User: The target is a helix-turn-helix domain-containing protein from Aeromonas.

Target sequence: MDSKTLLAAYMRHKNFTQLKEVAEDLGFSEPYVSNLNSGKGQFTDELAIKLAKEVGIDPAEVIISLTAVRAKDPNVKAAWYDILKKYCAGTGAALAVACMMMGSLNSEPSATAHN

Starting nanobody, numbered sequentially: QVQLQESGGGVVGPGGSLRLACAFSGRTSSIVVIAWFRQTPGEERDFVAAIFMSNGRTSYGDFVEGRFTITRDNAKNTVNLQMNFLKPEDTADYYCAAAGIDISGSAYEYWGQGTQVTVSS

Predicted structure:
């Protein structure tokens, strides 16, 4: 899950329309939040998990997503994404967008073979 | 913070059964999922089975075809893989892995050292 997608979900959850509202709410600088929105910065793991809980995203989905992003072995990475897809499908999770975003970020032409 | 140790590997004939165990210790409440993988020499690691610690849900690799069952034993802090109707192609090193969150709030991935399963033809 990228930080821009999570930021947008947080703003929707809080009914924020301006990035400065996020900065005030979370105690961040406006430049930091702007960088998250432009893709120049990323949330720390701790913050990503905290914000996911706030918006009603199961922390397990975020943790498995981060594990998949960091895995060095392409097949291990693909396996973690497959595990995430199966978990999300079974829960009917609101994270379908996040699961799809994480899958597409890895450019996985053979990922469908593991579904 | 989390340590994993596999056991239960061995040699079995085709159609036989084995039960693997993944013992986990340390900050076990931080574990979100435990999964089994397997690897043959010169090949890639394949997903075998996973169990989600919060709700006990499970998932399996397609090649399992209902032959394997993953379960958790809370009293022993183990995750077990019952493997039935074993085939020669199930011969591999079997690894357990855990994903979760550490004390600093960062996601982690830990691996065991593996246990060998050999299905003699």
């Amino acid at each position: 899950m990228d930080s821009k997608t999570l930021l947008a979900a947080y703003m929707r959850h809080k009914n924020f329309t301006q990035l400065k509202e996020v900065a005030e709410d979370l105690g961040f600088s406006e430049p930091y939040v702007s960088n998250l929105n432009s893709g120049k910065g990323q949330f720390t793991d701790e913050l990503a998990i905290k914000l996911a809980k706030e918006v009603g995203i199961d922390p397990a989905e975020v943790i498995i997503s981060l594990t998949a992003v960091r895995a060095k072995d392409p097949n291990v990475k693909a396996a973690w994404y497959d595990i995430l897809k199966k978990y999300c499908a079974g829960t009917g999770a609101a994270l379908a967008v996040a699961c799809m975003m994480m899958g597409s970020l890895n450019s996985e032409p053979s990922a469908t073979a593991h579904n | 913070q989390v340590q994993l140790q596999e056991s239960g590997g061995g040699v079995v004939g085709p159609g036989g059964s084995l039960r693997l165990a993944c013992a986990f210790s340390g900050r076990t409440s931080s574990i979100v999922v435990i999964a089994w993988f397997r690897q043959t020499p010169g090949e890639e690691r394949d997903f075998v089975a996973a169990i989600f610690m919060s709700n006990g849900r499970t998932s399996y690799g397609d090649f399992v075809e209902g032959r394997f069952t993953i379960t958790r034993d809370n009293a022993k802090n183990t995750v077990n893989l019952q493997m039935n109707f074993l085939k020669p192609e199930d011969t591999a090193d079997y690894y357990c892995a855990a994903a979760g969150i550490d004390i600093s709030g960062s996601a982690y991935e830990y691996w065991g050292q593996g246990t060998q399963v050999t299905v003699s033809s």

Reply: All structures and binding outcomes here are predictions, with no measurements behind them.

User: What do the nanobody swaps A97I and G105K do?

Reply: The predicted effect is neutral, so the start remains the running best. In CDR3, I97 rests against target W80, which alanine only grazes. K105 touches target E46 but loses glycine's backbone hydrogen bond to it, while binder R45 gains a salt bridge to target D73. These changes may cancel.

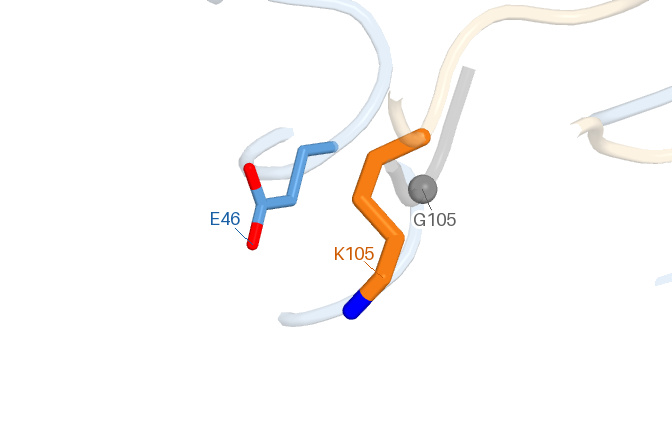
G105K beside target E46, with the old side chain gray, the new one orange and target residues blue. Each close-up shows one of several predicted models, with close polar atoms joined by dashes; only those that persist from model to model count as bonds in the text.

User: How about N55L?

Reply: It is expected to hurt. This CDR2 asparagine only brushes target Y87, and the leucine candidate has no reliable pose. A polar side chain may suit this edge better.

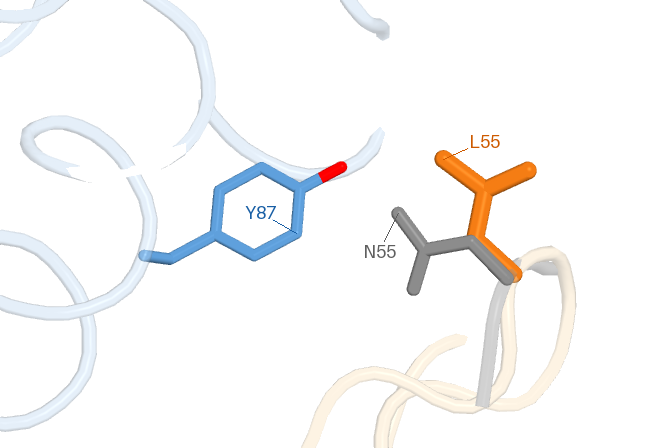
N55L near target Y87.

User: And V32L?

Reply: This swap is computed to be unfavorable. V32 in CDR1 lies against target A60 and I63. Leucine keeps the hydrophobic character, but its placement is uncertain, so contacts don't explain the loss.

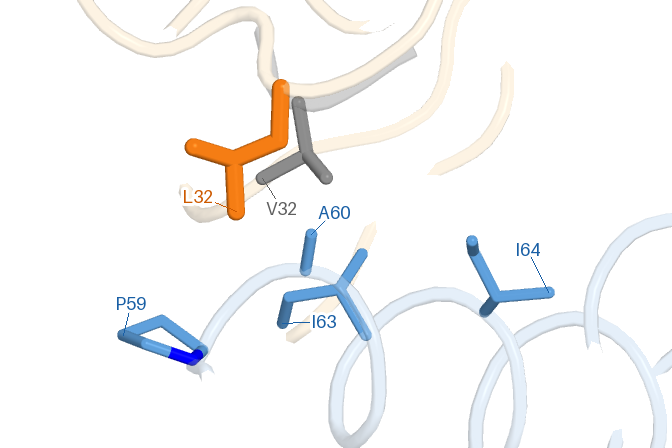
V32L with target A60, I63 and I64.

User: What happens with E109F?

Reply: It is predicted to destabilize the complex. In CDR3, E109 touches target T67 and hydrogen bonds to target W80. Phenylalanine touches both and adds target V76, but cannot make that bond. Contacts with target I64 and T91 also disappear elsewhere. The ring apparently doesn't repay these losses.

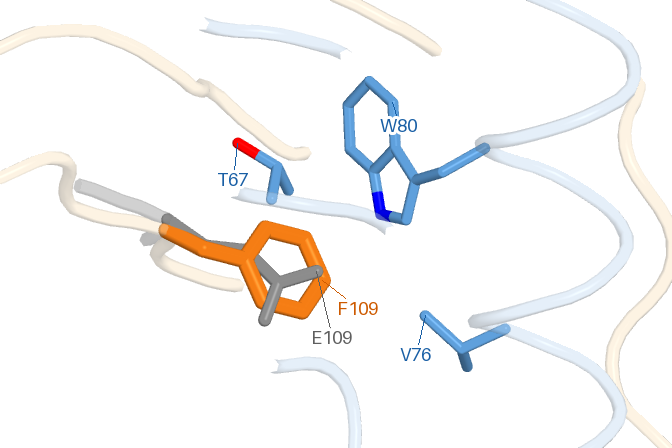
E109F with target T67, V76 and W80.

User: What about A99I with G100W?

Reply: That candidate is less likely to bind, by the model. In CDR3, A99 sits against target T67 and W80, while G100 skims target I63. No dependable pose emerges; the added bulk may crowd the loop, though neither swap is isolated.

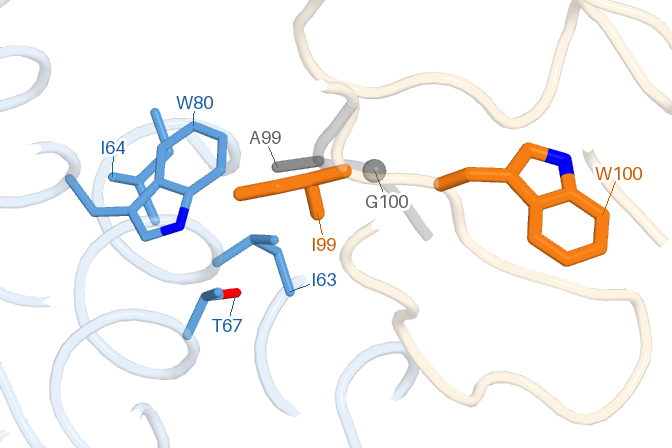
A99I and G100W among target I63, I64, T67 and W80.

User: And S59W with G100V?

Reply: The predicted effect is strongly negative. S59 in CDR2 and G100 only graze target K86 and I63, respectively, and their replacements cannot be placed confidently. Both candidates replacing G100 suffer, hinting that glycine's flexibility matters, but each carries another swap.

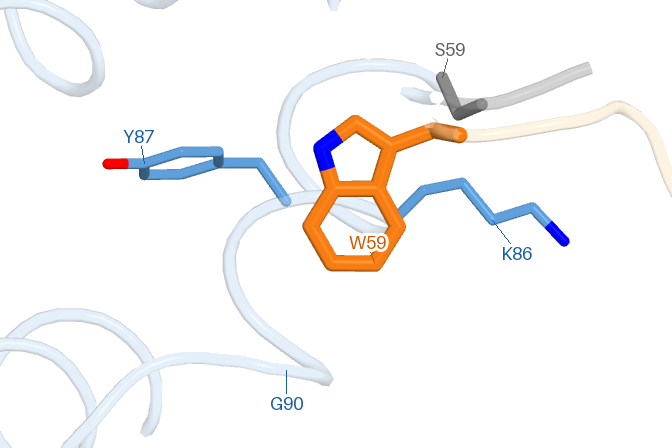
S59W near target K86, Y87 and G90.

User: How does S59Y fare with A107Y?

Reply: The pair is expected to hurt. Y59 reaches target K86 and Y87. In CDR3, Y107 keeps alanine's contact with target L66, adds target R70 and hydrogen bonds to target T67, but loses the backbone bond to target D45. Binder V33, A99 and E109 each lose packing, suggesting that the rings displace their neighbors.

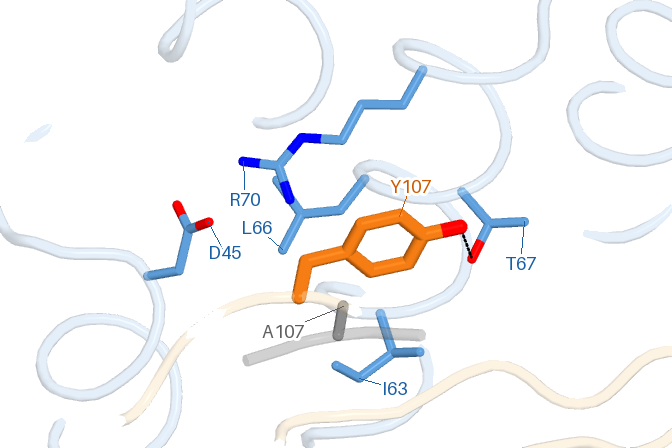
A107Y with target D45, L66, T67 and R70.

User: What do F52D and S106E do?

Reply: They are computed to be highly unfavorable. F52 in CDR2 nestles against target I64, I83 and Y87, while S106 in CDR3 brushes target D45. The new pose is unresolved, but charge in a hydrophobic patch and repulsion between acids are both plausible costs.

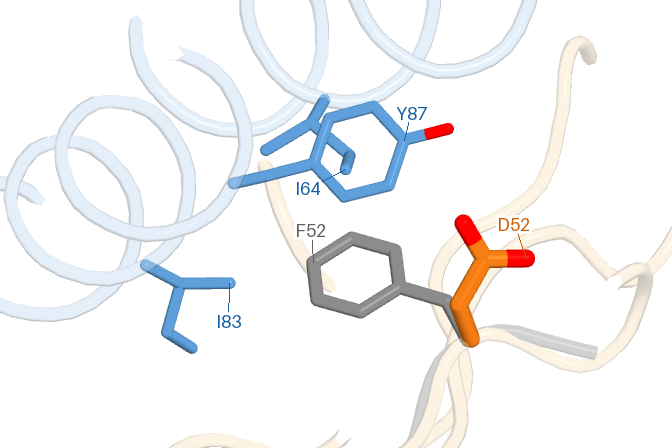
F52D overlaid on the earlier pose, with target I64, I83 and Y87.

User: And V32M with R57E?

Reply: Binding becomes less likely, by the model. V32 contacts target A60 and I63, while R57 in CDR2 touches target T91 and hydrogen bonds to the target's G90 backbone. Glutamate cannot donate that bond, but without a trustworthy pose the cause stays open.

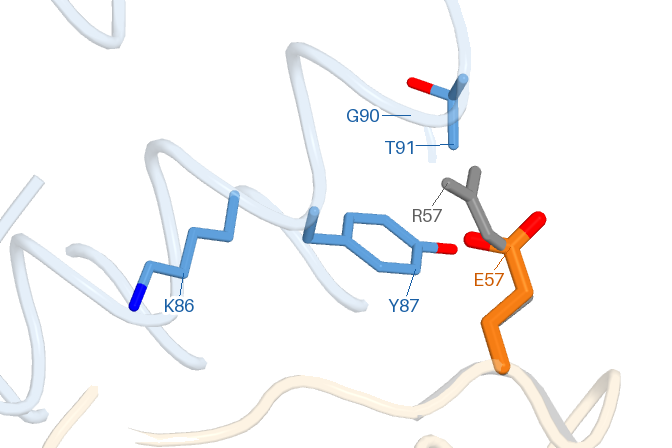
R57E overlaid on the earlier pose, with target G90 and T91.

User: What about A107Y alone?

Reply: It is predicted to destabilize the complex greatly. Alanine fits against target L66 with its backbone bonded to target D45, whereas tyrosine yields no convincing pose. The ring may be too large; why S59Y softens the loss is unclear.

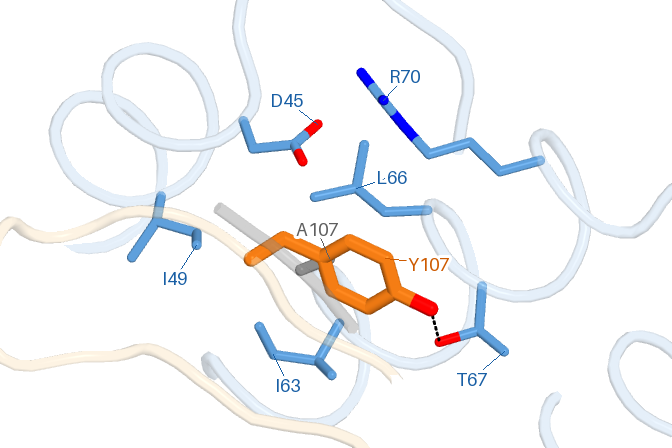
A107Y among target D45, I63, L66 and R70.

User: And S54M with A107K?

Reply: The predicted effect is negative. S54 in CDR2 has no consistent target contact, and this candidate's placement is uncertain. Lysine might disturb the backbone bond to target D45 or repel target R70, but methionine could also contribute.

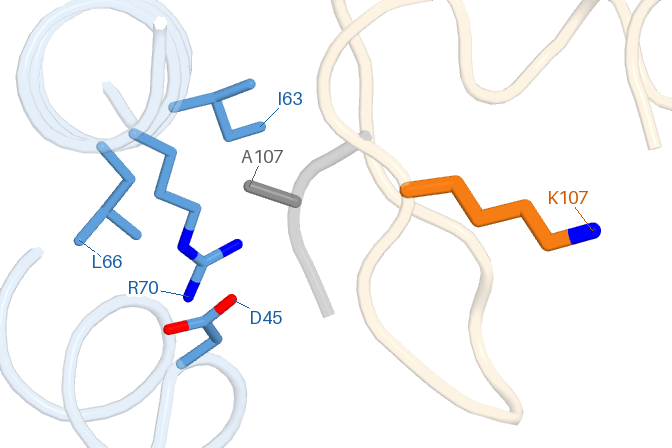
A107K overlaid on the earlier pose, with target D45, L66 and R70.

User: What happens with A99V and E109D?

Reply: The pair is expected to help and becomes the running best. V99 keeps contact with target T67 and W80 and adds target I63 and I64. The shorter D109 preserves the hydrogen bond to target W80. Binder A97 now packs against that tryptophan while binder V33 leaves it, and binder R57 loses its hydrogen bond. Valine may fill spare hydrophobic space, though the swaps' effects cannot be separated.

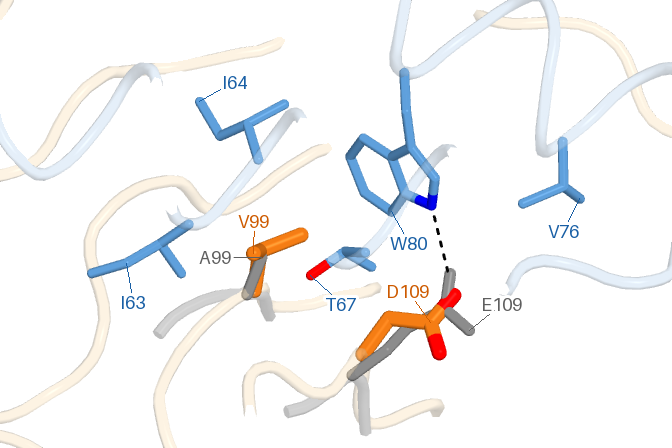
A99V and E109D with target I63, I64, T67 and W80.

User: How about V33W with R57L?

Reply: This candidate is far less likely to bind, by the model. In the running best, V33 in CDR1 touches target I64, and R57 touches target G90 and T91. Neither replacement is reliably placed; tryptophan may overfill the interface.

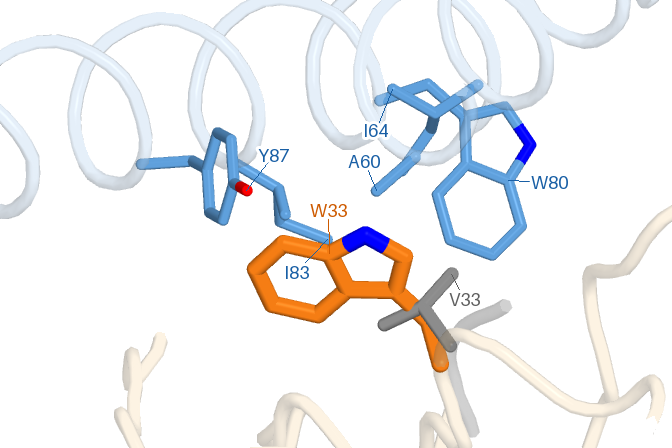
V33W among target I64, W80, I83 and Y87.

User: And R57F?

Reply: It is computed to be favorable and joins the running best. Phenylalanine retains arginine's contacts with target G90 and T91 and extends to target K86 and Y87. Binder N55 also gains a hydrogen bond to that tyrosine. A flat ring probably covers this helix surface better than flexible arginine.

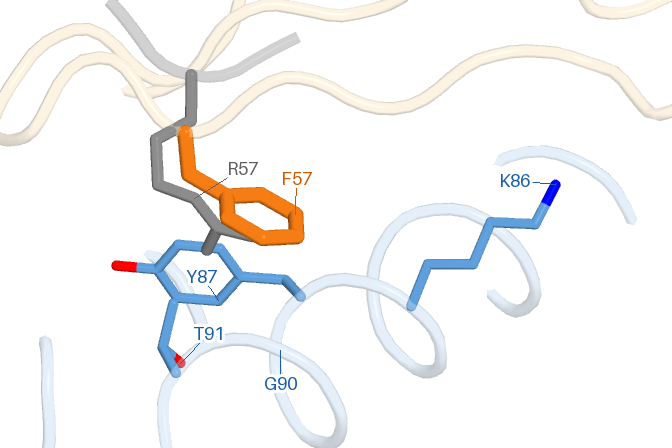
R57F with target K86, Y87, G90 and T91.

User: What about V32L with A107V?

Reply: Together they are predicted to stabilize the complex, and both carry forward. L32 touches target A60, I63 and I64, as valine does by this stage. V107 keeps the backbone bond to target D45 and now packs against it, while giving up target L66 and R70. Binder G105 regains its backbone bond to target E46, and framework F37 and F47 add packing, though other contacts lapse. Since V32L alone is unfavorable in the starting design, either A107V outweighs it or the altered surroundings suit leucine.

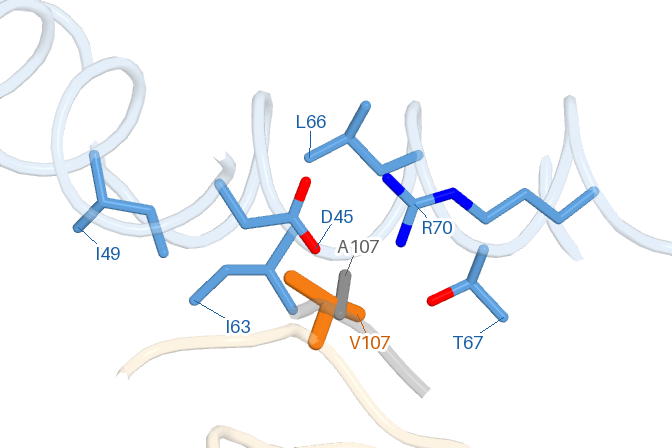
A107V with target D45, I63, L66 and R70.

User: And F57R with V107P?

Reply: They are expected to hurt badly, so the running best stands. Arginine loses the ring's contacts with target K86 and G90. Proline still touches target D45 and I63 but lacks an amide hydrogen, and the backbone bonds to target D45 and E46 both vanish. Either swap could drive the loss.

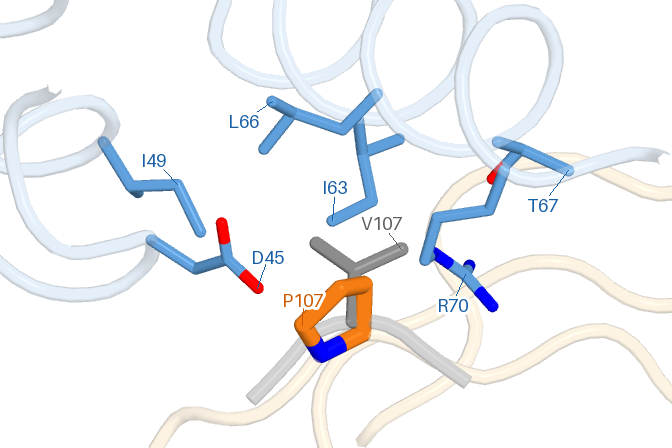
V107P with target D45, I63 and R70.

User: Which design comes out best overall?

Reply: The one carrying V32L, R57F, A99V, A107V and E109D is predicted to be far better than the start, with a moderately confident interface.

Its sequence: QVQLQESGGGVVGPGGSLRLACAFSGRTSSILVIAWFRQTPGEERDFVAAIFMSNGFTSYGDFVEGRFTITRDNAKNTVNLQMNFLKPEDTADYYCAAVGIDISGSVYDYWGQGTQVTVSS

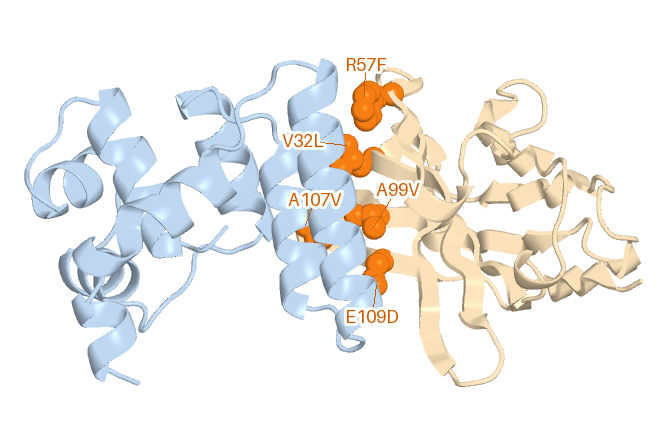
The final complex, with the target pale blue, the binder pale orange and changed side chains as orange spheres.

User: What does this target want from a binder?

Reply: The predictions favor hydrophobic coverage of its helices. Modest aliphatic side chains at binder positions 32, 99, 101 and 107 cover the area around target I63 and T67. Binder F37, F47 and V99 cover target A79, W80 and I83, while aromatic rings at binder 52 and 57 meet target Y87.

They also favor keeping the backbone hydrogen bonds from binder 105 and 107 to target E46 and D45, and a polar asparagine at binder 55. An acid fares better than phenylalanine at binder 109, although D109 is not among the final design's contacts.

They argue against tyrosine at binder 107. More tentatively, because the swaps come in pairs, they disfavor proline or lysine there, charge at 52, tryptophan at 33 and replacing the glycine at 100.